The target is a sporulation protein from Butyrivibrio, possibly a single domain of it.

Target sequence: MKEFSPIITIHGNKELYIENFKKIYELRNELVKIMTDESIVNIKGNNLYVEYMNDSDIKIIGNLSEVKLSEV

Starting antibody Fv, numbered sequentially along each chain: VH: EVQLVESGGGLVQPGRSLRLSCTTSGFTFSDSAMSWFRQAPGKGLEWVGFIRNKGLRYTAEYAAFVKGRFTISRDDSRSIAYLQMTSLKPEDTAVYYCSRARYVIFTFEYWGQGTLVTVSS VL: DILMTQTPLSLSVTPGQPASISCKSSQSLLLAKGIADLYWYLQKPGQSPQLLIYELSNRASGVPERFSGSGSGTDFTLKIRRVEAEDVGVYYCMQGKKGPLTFGQGTKVEIK

Predicted complex (target, then binder):
């Protein structure tokens, strides 16, 4: 069993990449919520959408305004 | 009040086509993935497929038994999901349900009443 | 595909007594500590399915406290602390972790 902490990378205010995510809870134009095993990554902005994802990694692009970590 | 109403079911001959509609109201349709399920008479629930929302580029997935015969689509402006069925077989006889996901996760809180499709000569 | 196996397939219960339904998955459904991508539905006679439990142990809105879900990554249990007449129907577990979405065979609960 492979367990790695999630890694969140933010490039400017346009791109956010998560390694080792678990689930997408919500994906709306202004709000994205992504579950990791440590936290829920809450992303606010506008024109948010998924550019790329696979079983463990996801990249969100758009205009980012806030990134907040909350309890699972 | 959240409502989902399936329509378009009926009796069809094998090999023919049928389009089911899931008319919705009472929630922001464009925020949710939509799924179709079926239940053959006297049998258990079976997932047919789903279609994601715009943020996930309207991608769709299907159960293996579909084998390219069914297509799920959606019209966000009218808050309607569709199941286009082609090359129907007797084993496709079932009550078909639509259900909305809680946003894009597979938590299906609300289900329609179902529409019966009977495939028989 | 993730295979879901329910036991028993049929259960006859005296009103007021507890009931327990088992569901096993062929692969782990674990998402995080204490959270699995496992769901329970009830289909009452002549009705559409209704959600009871989501993500292992969370009760859906309006679901009475007598219903509880628990389990590990592959072994799951739905418990009804005191069965009532309105609880009759077929109970299904479902996994949401990996497509295709799959259900258990169903457990029919009856009052005797």
């Amino acid at each position: 069993m492979k367990e790695f902490s999630p890694i969140i990378t933010i490039h400017g205010n346009k791109e956010l990449y998560i390694e080792n995510f678990k689930k997408i809870y919500e994906l709306r134009n202004e709000l994205v919520k992504i579950m990791t095993d440590e936290s829920i990554v809450n992303i606010k902005g506008n024109n948010l959408y998924v550019e790329y994802m696979n079983d463990s990694d996801i990249k969100i692009i758009g205009n980012l305004s806030e990134v907040k970590l909350s309890e699972v | 009040e959240v409502q989902l109403v399936e329509s378009g079911g009926g009796l069809v001959q094998p090999g023919r086509s049928l389009r089911l509609s899931c008319t919705t109201s009472g929630f922001t349709f464009s925020d949710s993935a939509m799924s179709w399920f079926r239940q053959a008479p006297g049998k258990g629930l079976e997932w047919v497929g789903f279609i994601r929302n715009k943020g996930l580029r309207y991608t769709a997935e299907y159960a293996a038994f579909v084998k390219g015969r069914f297509t799920i689509s959606r019209d966000d402006s009218r808050s309607i999901a569709y199941l286009q069925m082609t090359s129907l077989k007797p084993e496709d006889t079932a009550v078909y349900y639509c259900s909305r996901a809680r946003y894009v996760i597979f938590t299906f809180e609300y289900w329609g009443q179902g529409t019966l499709v009977t495939v028989s000569s | 595909d993730i295979l879901m196996t329910q036991t028993p397939l049929s259960l006859s219960v005296t009103p007021g007594q507890p009931a327990s339904i088992s569901c096993k998955s062929s692969q782990s459904l674990l998402l995080a500590k204490g959270i699995a991508d496992l769901y329970w539905y009830l289909q009452k006679p002549g009705q559409s399915p209704q959600l009871l439990i989501y993500e292992l142990s969370n009760r859906a809105s309006g679901v009475p406290e007598r219903f509880s879900g628990s389990g590990s990554g592959t072994d799951f249990t739905l418990k009804i602390r005191r069965v009532e007449a309105e609880d009759v129907g077929v109970y299904y577990c479902m996994q949401g972790k990996k497509g295709p979405l799959t259900f258990g065979q169903g457990t029919k609960v009856e009052i005797k």

Every structure and outcome here is a model's prediction, and none has been measured.

The first trial pairs VH p.Asp31Glu with VH p.Tyr103Arg. Asp31 rests against target Arg28, and Tyr103 against target Glu26 and Arg28. Assuming the binder acquires both swaps, the complex is predicted to be far less stable. No reliable pose emerges, so there are no new contacts to read. An arginine beside the target's own Arg28 may be repelled, though the longer glutamate could also matter. The starting design remains the incumbent.

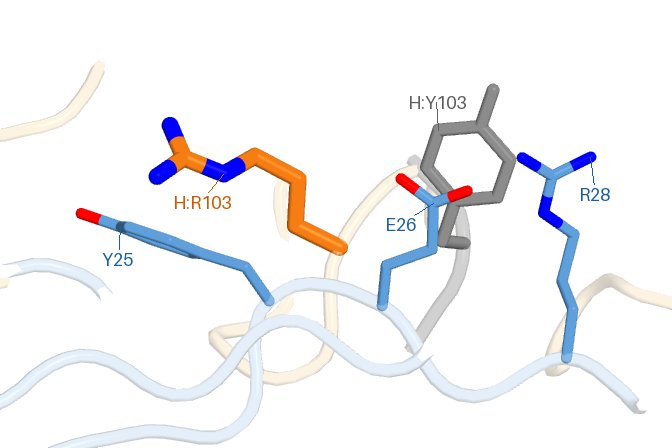
VH p.Tyr103Arg, laid onto the earlier pose, near target Tyr25, Glu26 and Arg28, with the old side chain gray, the new one orange and the target blue. Only one of the repeated predictions is pictured each time, with dashes for its possible hydrogen bonds; the text counts only contacts that most of the models share.

Next come VH p.Gly55Leu and VL p.Gly99Ala. Gly55, in CDR-H2, makes a backbone-to-backbone hydrogen bond with target Val50, while Gly99 has no lasting target contact. This variant is expected to gain affinity, and it becomes the incumbent. Leu55 keeps the hydrogen bond and adds packing against target Leu27, Arg28, Asn29 and Leu48. Ala99 stays off the target, and VH Tyr103 trades target Glu26 and Arg28 for Tyr25. Burying a hydrophobic side chain where there was none is the likeliest explanation, although the swaps are not tested apart.

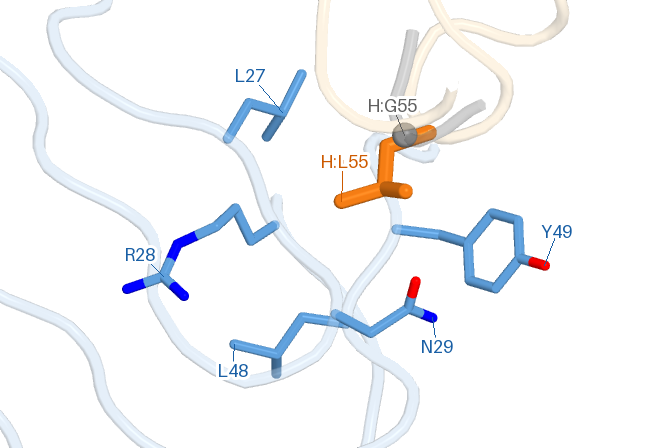
VH p.Gly55Leu with target Leu27, Arg28, Asn29, Leu48 and Tyr49.

The third trial combines VH p.Leu55Val, at that same patch, with VH p.Tyr58Gly, whose tyrosine makes no steady contact. If the binder takes on these swaps, its engagement with the target will likely be impaired, so the incumbent stays. Val55 holds the backbone bond and touches target Tyr49 but no longer reaches Leu48, and VH Val104 loses target Leu27. The shorter, beta-branched valine may fill the site less well, and a glycine at 58 may loosen the loop.

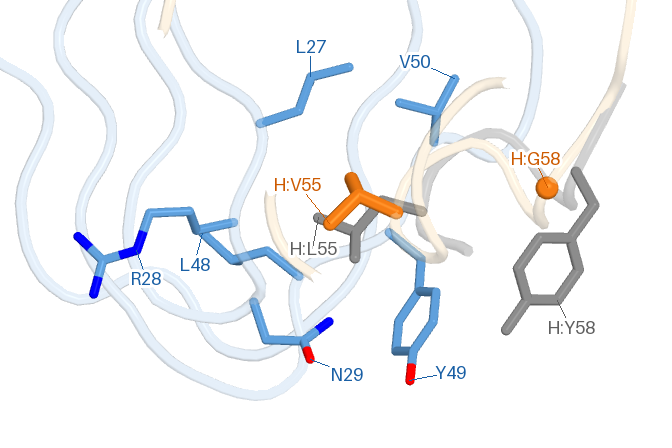
VH p.Leu55Val and p.Tyr58Gly with target Leu27, Arg28, Asn29, Leu48, Tyr49 and Val50.

VH p.Tyr103Phe now arrives with VL p.Glu55Arg. Tyr103 lies against target Tyr25. Glu55 forms a salt bridge with target Lys23, and both hydrogen-bonds to and packs against Tyr25. It would seem that the pair leaves predicted affinity much lower, and neither swap is kept. The model finds no convincing pose. Phenylalanine merely drops a hydroxyl, so suspicion falls on the charge reversal, which would put a positive side chain next to Lys23.

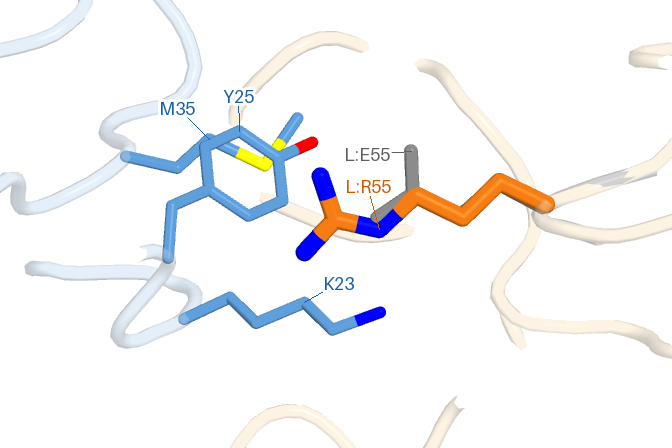
VL p.Glu55Arg, laid onto the earlier pose, with target Lys23, Tyr25 and Met35.

The fifth trial replaces a pair of arginines, through VH p.Arg52Tyr and VH p.Arg102Asp. Arg52 only grazes target Met53, and Arg102 has no regular partner. Judged against the incumbent, the swaps confer improved predicted binding, and both are carried forward. Tyr52 settles against Met53, a natural pairing of aromatic ring and methionine. Asp102 makes no steady contact, and VH Tyr103 eases away from target Tyr25. The new packing may help, as may shedding positive charge near a face that carries lysines and an arginine.

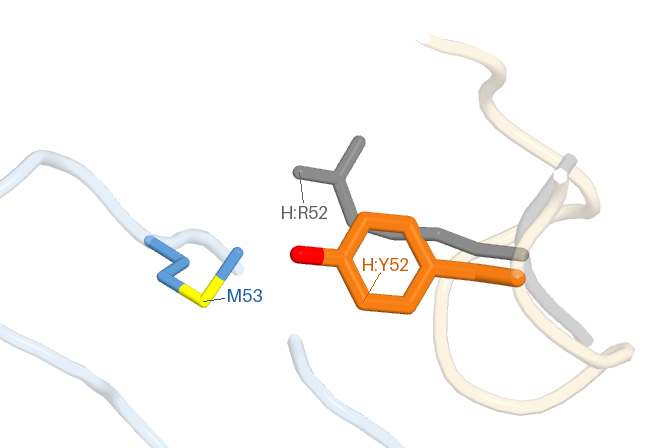
VH p.Arg52Tyr with target Met53.

Then come VH p.Arg57Gln and VH p.Tyr103His. Arg57 hydrogen-bonds to the backbone of target Val50, and Tyr103 now just brushes target Tyr25. Assuming the binder acquires these swaps, the modelled complex is about as stable as before, and the incumbent is unchanged. Gln57 makes the same bond, which suggests that it does not depend on a charge. His103 only skims target Tyr25 and Glu26.

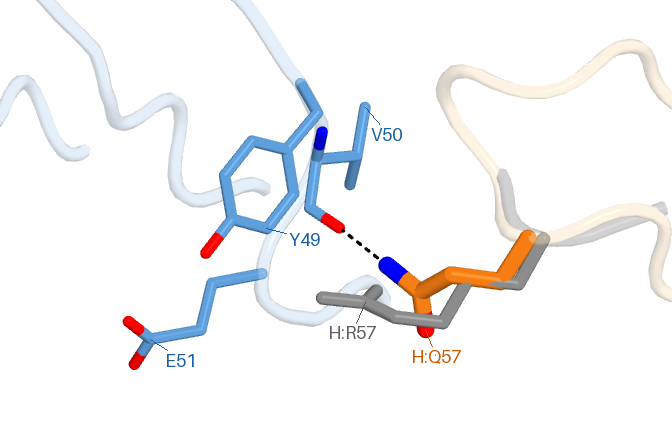
VH p.Arg57Gln with target Tyr49, Val50 and Glu51.

The seventh trial joins VH p.Leu55Gly to VH p.Asp102Tyr. Leu55 by now covers target Leu27, Arg28, Asn29, Leu48 and Tyr49, whereas Asp102 holds on to nothing. The variant is predicted to lose a great deal of affinity and is dropped. Gly55 retains the backbone bond to target Val50 but none of the packing, and Tyr102 scarcely meets target Tyr25. This fits the idea that the leucine side chain matters, though losing the charge at 102 may contribute.

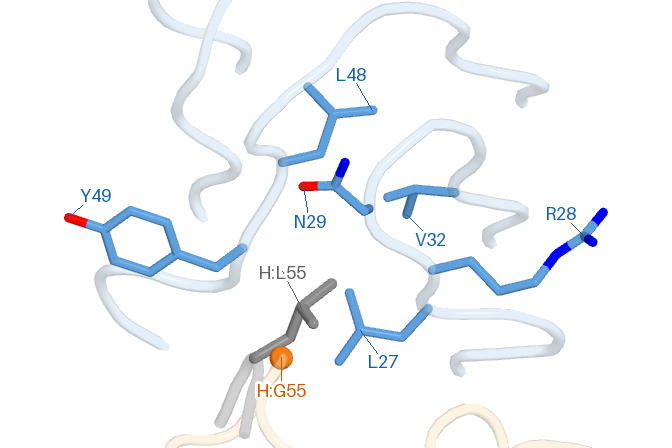
VH p.Leu55Gly with target Leu27, Arg28, Asn29, Val32, Leu48 and Tyr49.

VH p.Tyr103His returns, this time with VL p.Lys33Arg. The tyrosine is at the fringe of target Tyr25, and the lysine has no steady contact. If the binder takes on both, its engagement will likely be preserved, and the incumbent stands. His103 lightly touches target Ile24, Tyr25 and Glu26, while Arg33 finds no partner. Both positions seem peripheral enough to accept a similar residue.

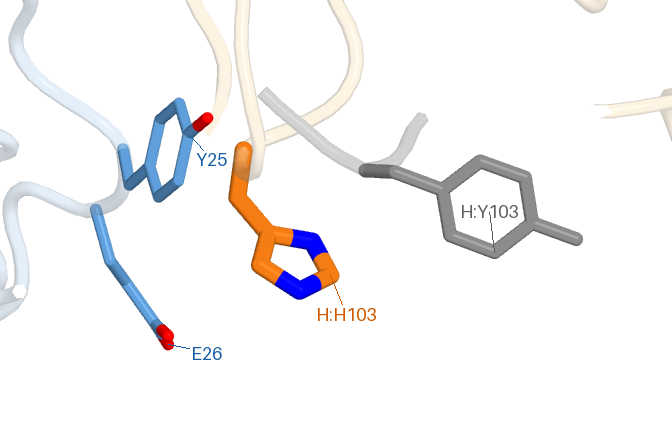
VH p.Tyr103His, with the old binder laid onto the new pose, beside target Tyr25 and Glu26.

The ninth trial tries VH p.Thr107Asp with VL p.Glu55Phe. Thr107 glances off target Lys23, while Glu55 has its salt bridge to Lys23 and its hydrogen bond to Tyr25. It would seem that these swaps leave computed affinity lower, so they are set aside. Phe55 packs against target Lys23, Tyr25 and Met35, but the glutamate's polar bonds are gone, as is the hydrogen bond from VL Tyr39 to Lys23. The backbone of VL Gly96 picks up the lysine, and Asp107 makes no steady contact. Extra packing probably cannot repay the loss of a well-placed negative charge.

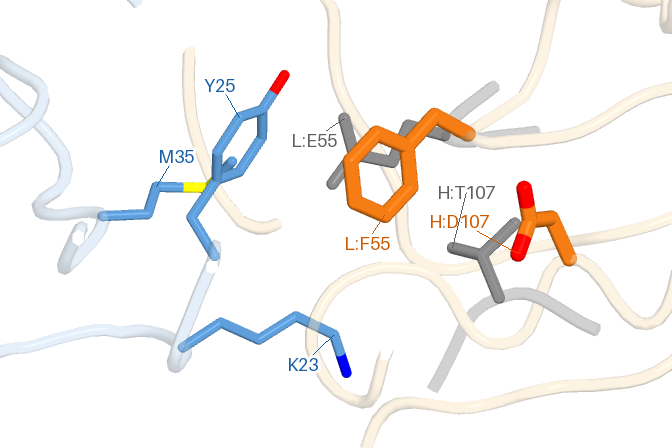
VL p.Glu55Phe and VH p.Thr107Asp with target Lys23, Tyr25 and Met35.

The tenth trial brings together VH p.Ala33Leu, p.Tyr103His and p.Ile105Phe. Ala33 is off the target, Tyr103 grazes target Tyr25, and Ile105, in CDR-H3, packs on target Ile24. Judged against the incumbent, the trio confers improved binding in the model and takes its place. Phe105 packs on target Ile24 and Leu27, and its backbone hydrogen-bonds to target Lys23 and the backbone of Ile24. The larger ring may seat the loop against this strand. Histidine at 103 has already appeared in neutral trials and remains marginal, which points toward Phe105, but Leu33 could help indirectly without touching the target.

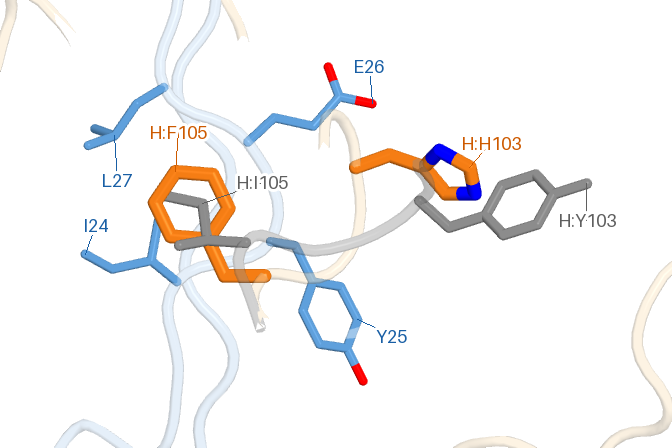
VH p.Ile105Phe and p.Tyr103His with target Ile24, Tyr25, Glu26 and Leu27.

VH p.Arg57Gln is next paired with VH p.Thr107Ala. Arg57 now bonds to the backbones of target Val50 and Glu51, and Thr107 has no stable contact. Assuming the binder acquires the pair, the complex should be about as stable as before in the model, so nothing is carried forward. Gln57 keeps only the Val50 bond, VH Lys54 slips off target Tyr49, and VH Tyr52 firms up against target Met53. These small changes may cancel.

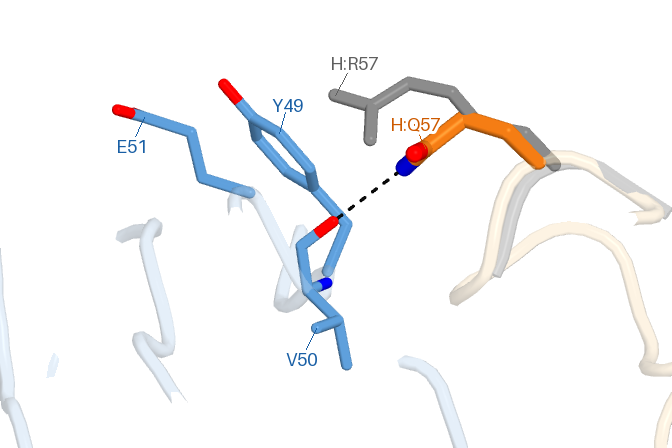
VH p.Arg57Gln beside target Tyr49, Val50 and Glu51.

The twelfth trial combines VH p.Thr107Ala with VL p.Lys33Arg, at positions with no steady hold on the target. The variant is expected to keep roughly the incumbent's affinity and does not replace it. Neither new side chain finds a partner. The backbone bond between VH Phe105 and target Ile24 drops out, apparently at little cost.

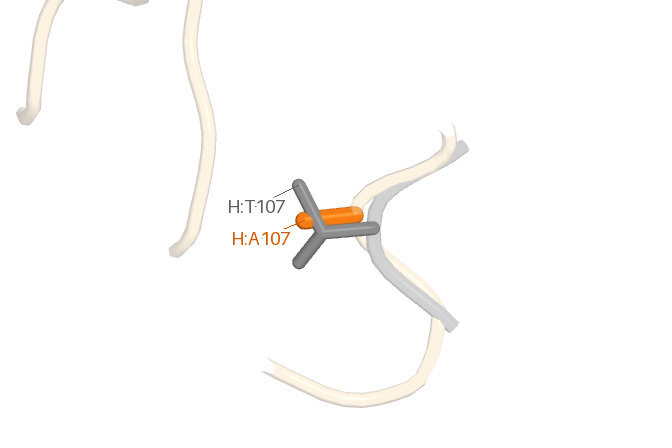
VH p.Thr107Ala, with no target residue close enough to draw.

Now VH p.Asp31Gln and VH p.Leu56Phe accompany VL p.Asp37Leu. Asp31 touches target Arg28, Leu56 nestles among target Leu27, Val50 and Met53, and VL Asp37 forms a salt bridge with target Lys23. If the binder takes on all three, its engagement will likely be badly impaired, and the incumbent stays. No dependable pose is found. Phenylalanine may crowd a site that fits leucine, and the other swaps each remove an acid beside a basic target residue, so the blame cannot be assigned.

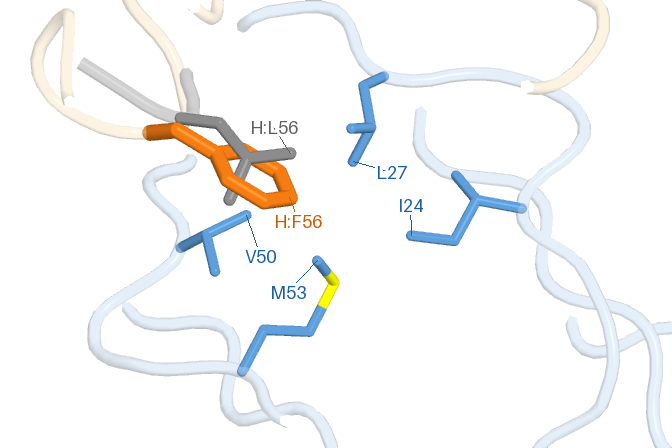
VH p.Leu56Phe with target Ile24, Leu27, Val50 and Met53.

VL p.Asp37Leu appears again, with VH p.Tyr52His and VH p.Leu55Ile. The aspartate pairs with target Lys23, Tyr52 lightly touches target Met53, and Leu55 spans its patch from target Leu27 to Tyr49. It would seem that this set leaves predicted affinity far lower, and it is discarded. The pose shifts, and neither VL Leu37 nor VH His52 holds the target. Ile55 still packs but gives up target Asn29, VH Phe105 loses its hydrogen bonds and target Leu27, and VH Asp31 lands near the like-charged target Glu30. The missing salt bridge, shared with the previous trial, is a plausible cause, as is beta-branching at VH 55.

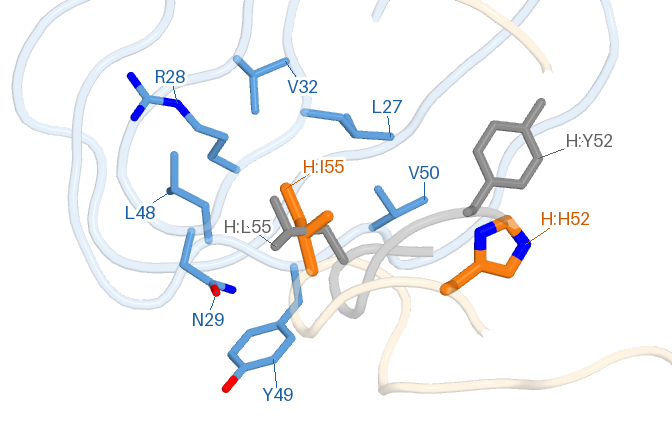
VH p.Leu55Ile and p.Tyr52His with target Leu27, Arg28, Asn29, Val32, Leu48, Tyr49 and Val50.

The fifteenth trial alters CDR-L1 with VL p.Leu31Pro and VL p.Ala32Ile. Leu31 packs on target Met35, and Ala32 on target Asp37. Judged against the incumbent, the pair confers sharply diminished predicted binding and is not kept. Ile32 reaches target Lys22, Met35, Asp37 and Val72, but Pro31 loses Met35, and VH Phe105 loses its hydrogen bonds to target Lys23 and Ile24. Proline may reshape the loop, or the bulkier isoleucine may nudge the target away from CDR-H3.

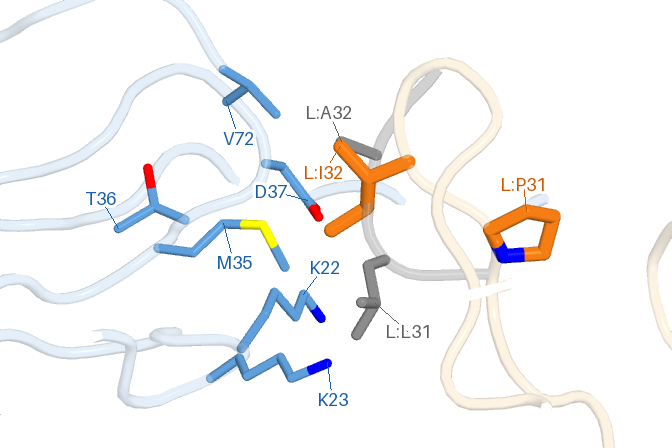
VL p.Ala32Ile and p.Leu31Pro with target Lys22, Lys23, Met35, Thr36, Asp37 and Val72.

The best design is therefore the one from the tenth trial, with a confidently modelled interface and far better predicted binding than the start. It carries VH p.Ala33Leu, p.Arg52Tyr, p.Gly55Leu, p.Arg102Asp, p.Tyr103His and p.Ile105Phe, plus VL p.Gly99Ala.

Final sequence: VH: EVQLVESGGGLVQPGRSLRLSCTTSGFTFSDSLMSWFRQAPGKGLEWVGFIYNKLLRYTAEYAAFVKGRFTISRDDSRSIAYLQMTSLKPEDTAVYYCSRADHVFFTFEYWGQGTLVTVSS VL: DILMTQTPLSLSVTPGQPASISCKSSQSLLLAKGIADLYWYLQKPGQSPQLLIYELSNRASGVPERFSGSGSGTDFTLKIRRVEAEDVGVYYCMQGKKAPLTFGQGTKVEIK

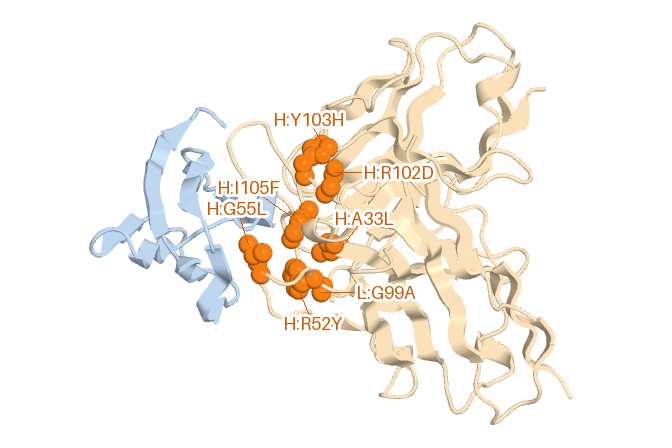
The final complex, with the target pale blue, the binder pale orange and side chains that differ from the start as orange spheres.

Against this target, the predictions favor hydrophobic packing around target Leu27, supplied by leucines at VH 55 and 56 and phenylalanine at VH 105. Backbone hydrogen bonds accompany it, including those to target Val50 from VH 55 and from VH 57, where arginine or glutamine serves. They also favor acids at VL 37 and 55 for target Lys23, supported by VL Tyr39, and keeping VL Leu31 and Ile35 on target Met35 with a small residue at VL 32. There seems to be latitude for histidine at VH 103, alanine at VH 107 and arginine at VL 33.

Although every swap was tested in company, the predictions argue against removing or reversing the charges around target Lys23, shrinking or beta-branching VH 55, and putting proline and extra bulk into CDR-L1. More packing in one place is a poor trade when it costs polar bonds the interface already has.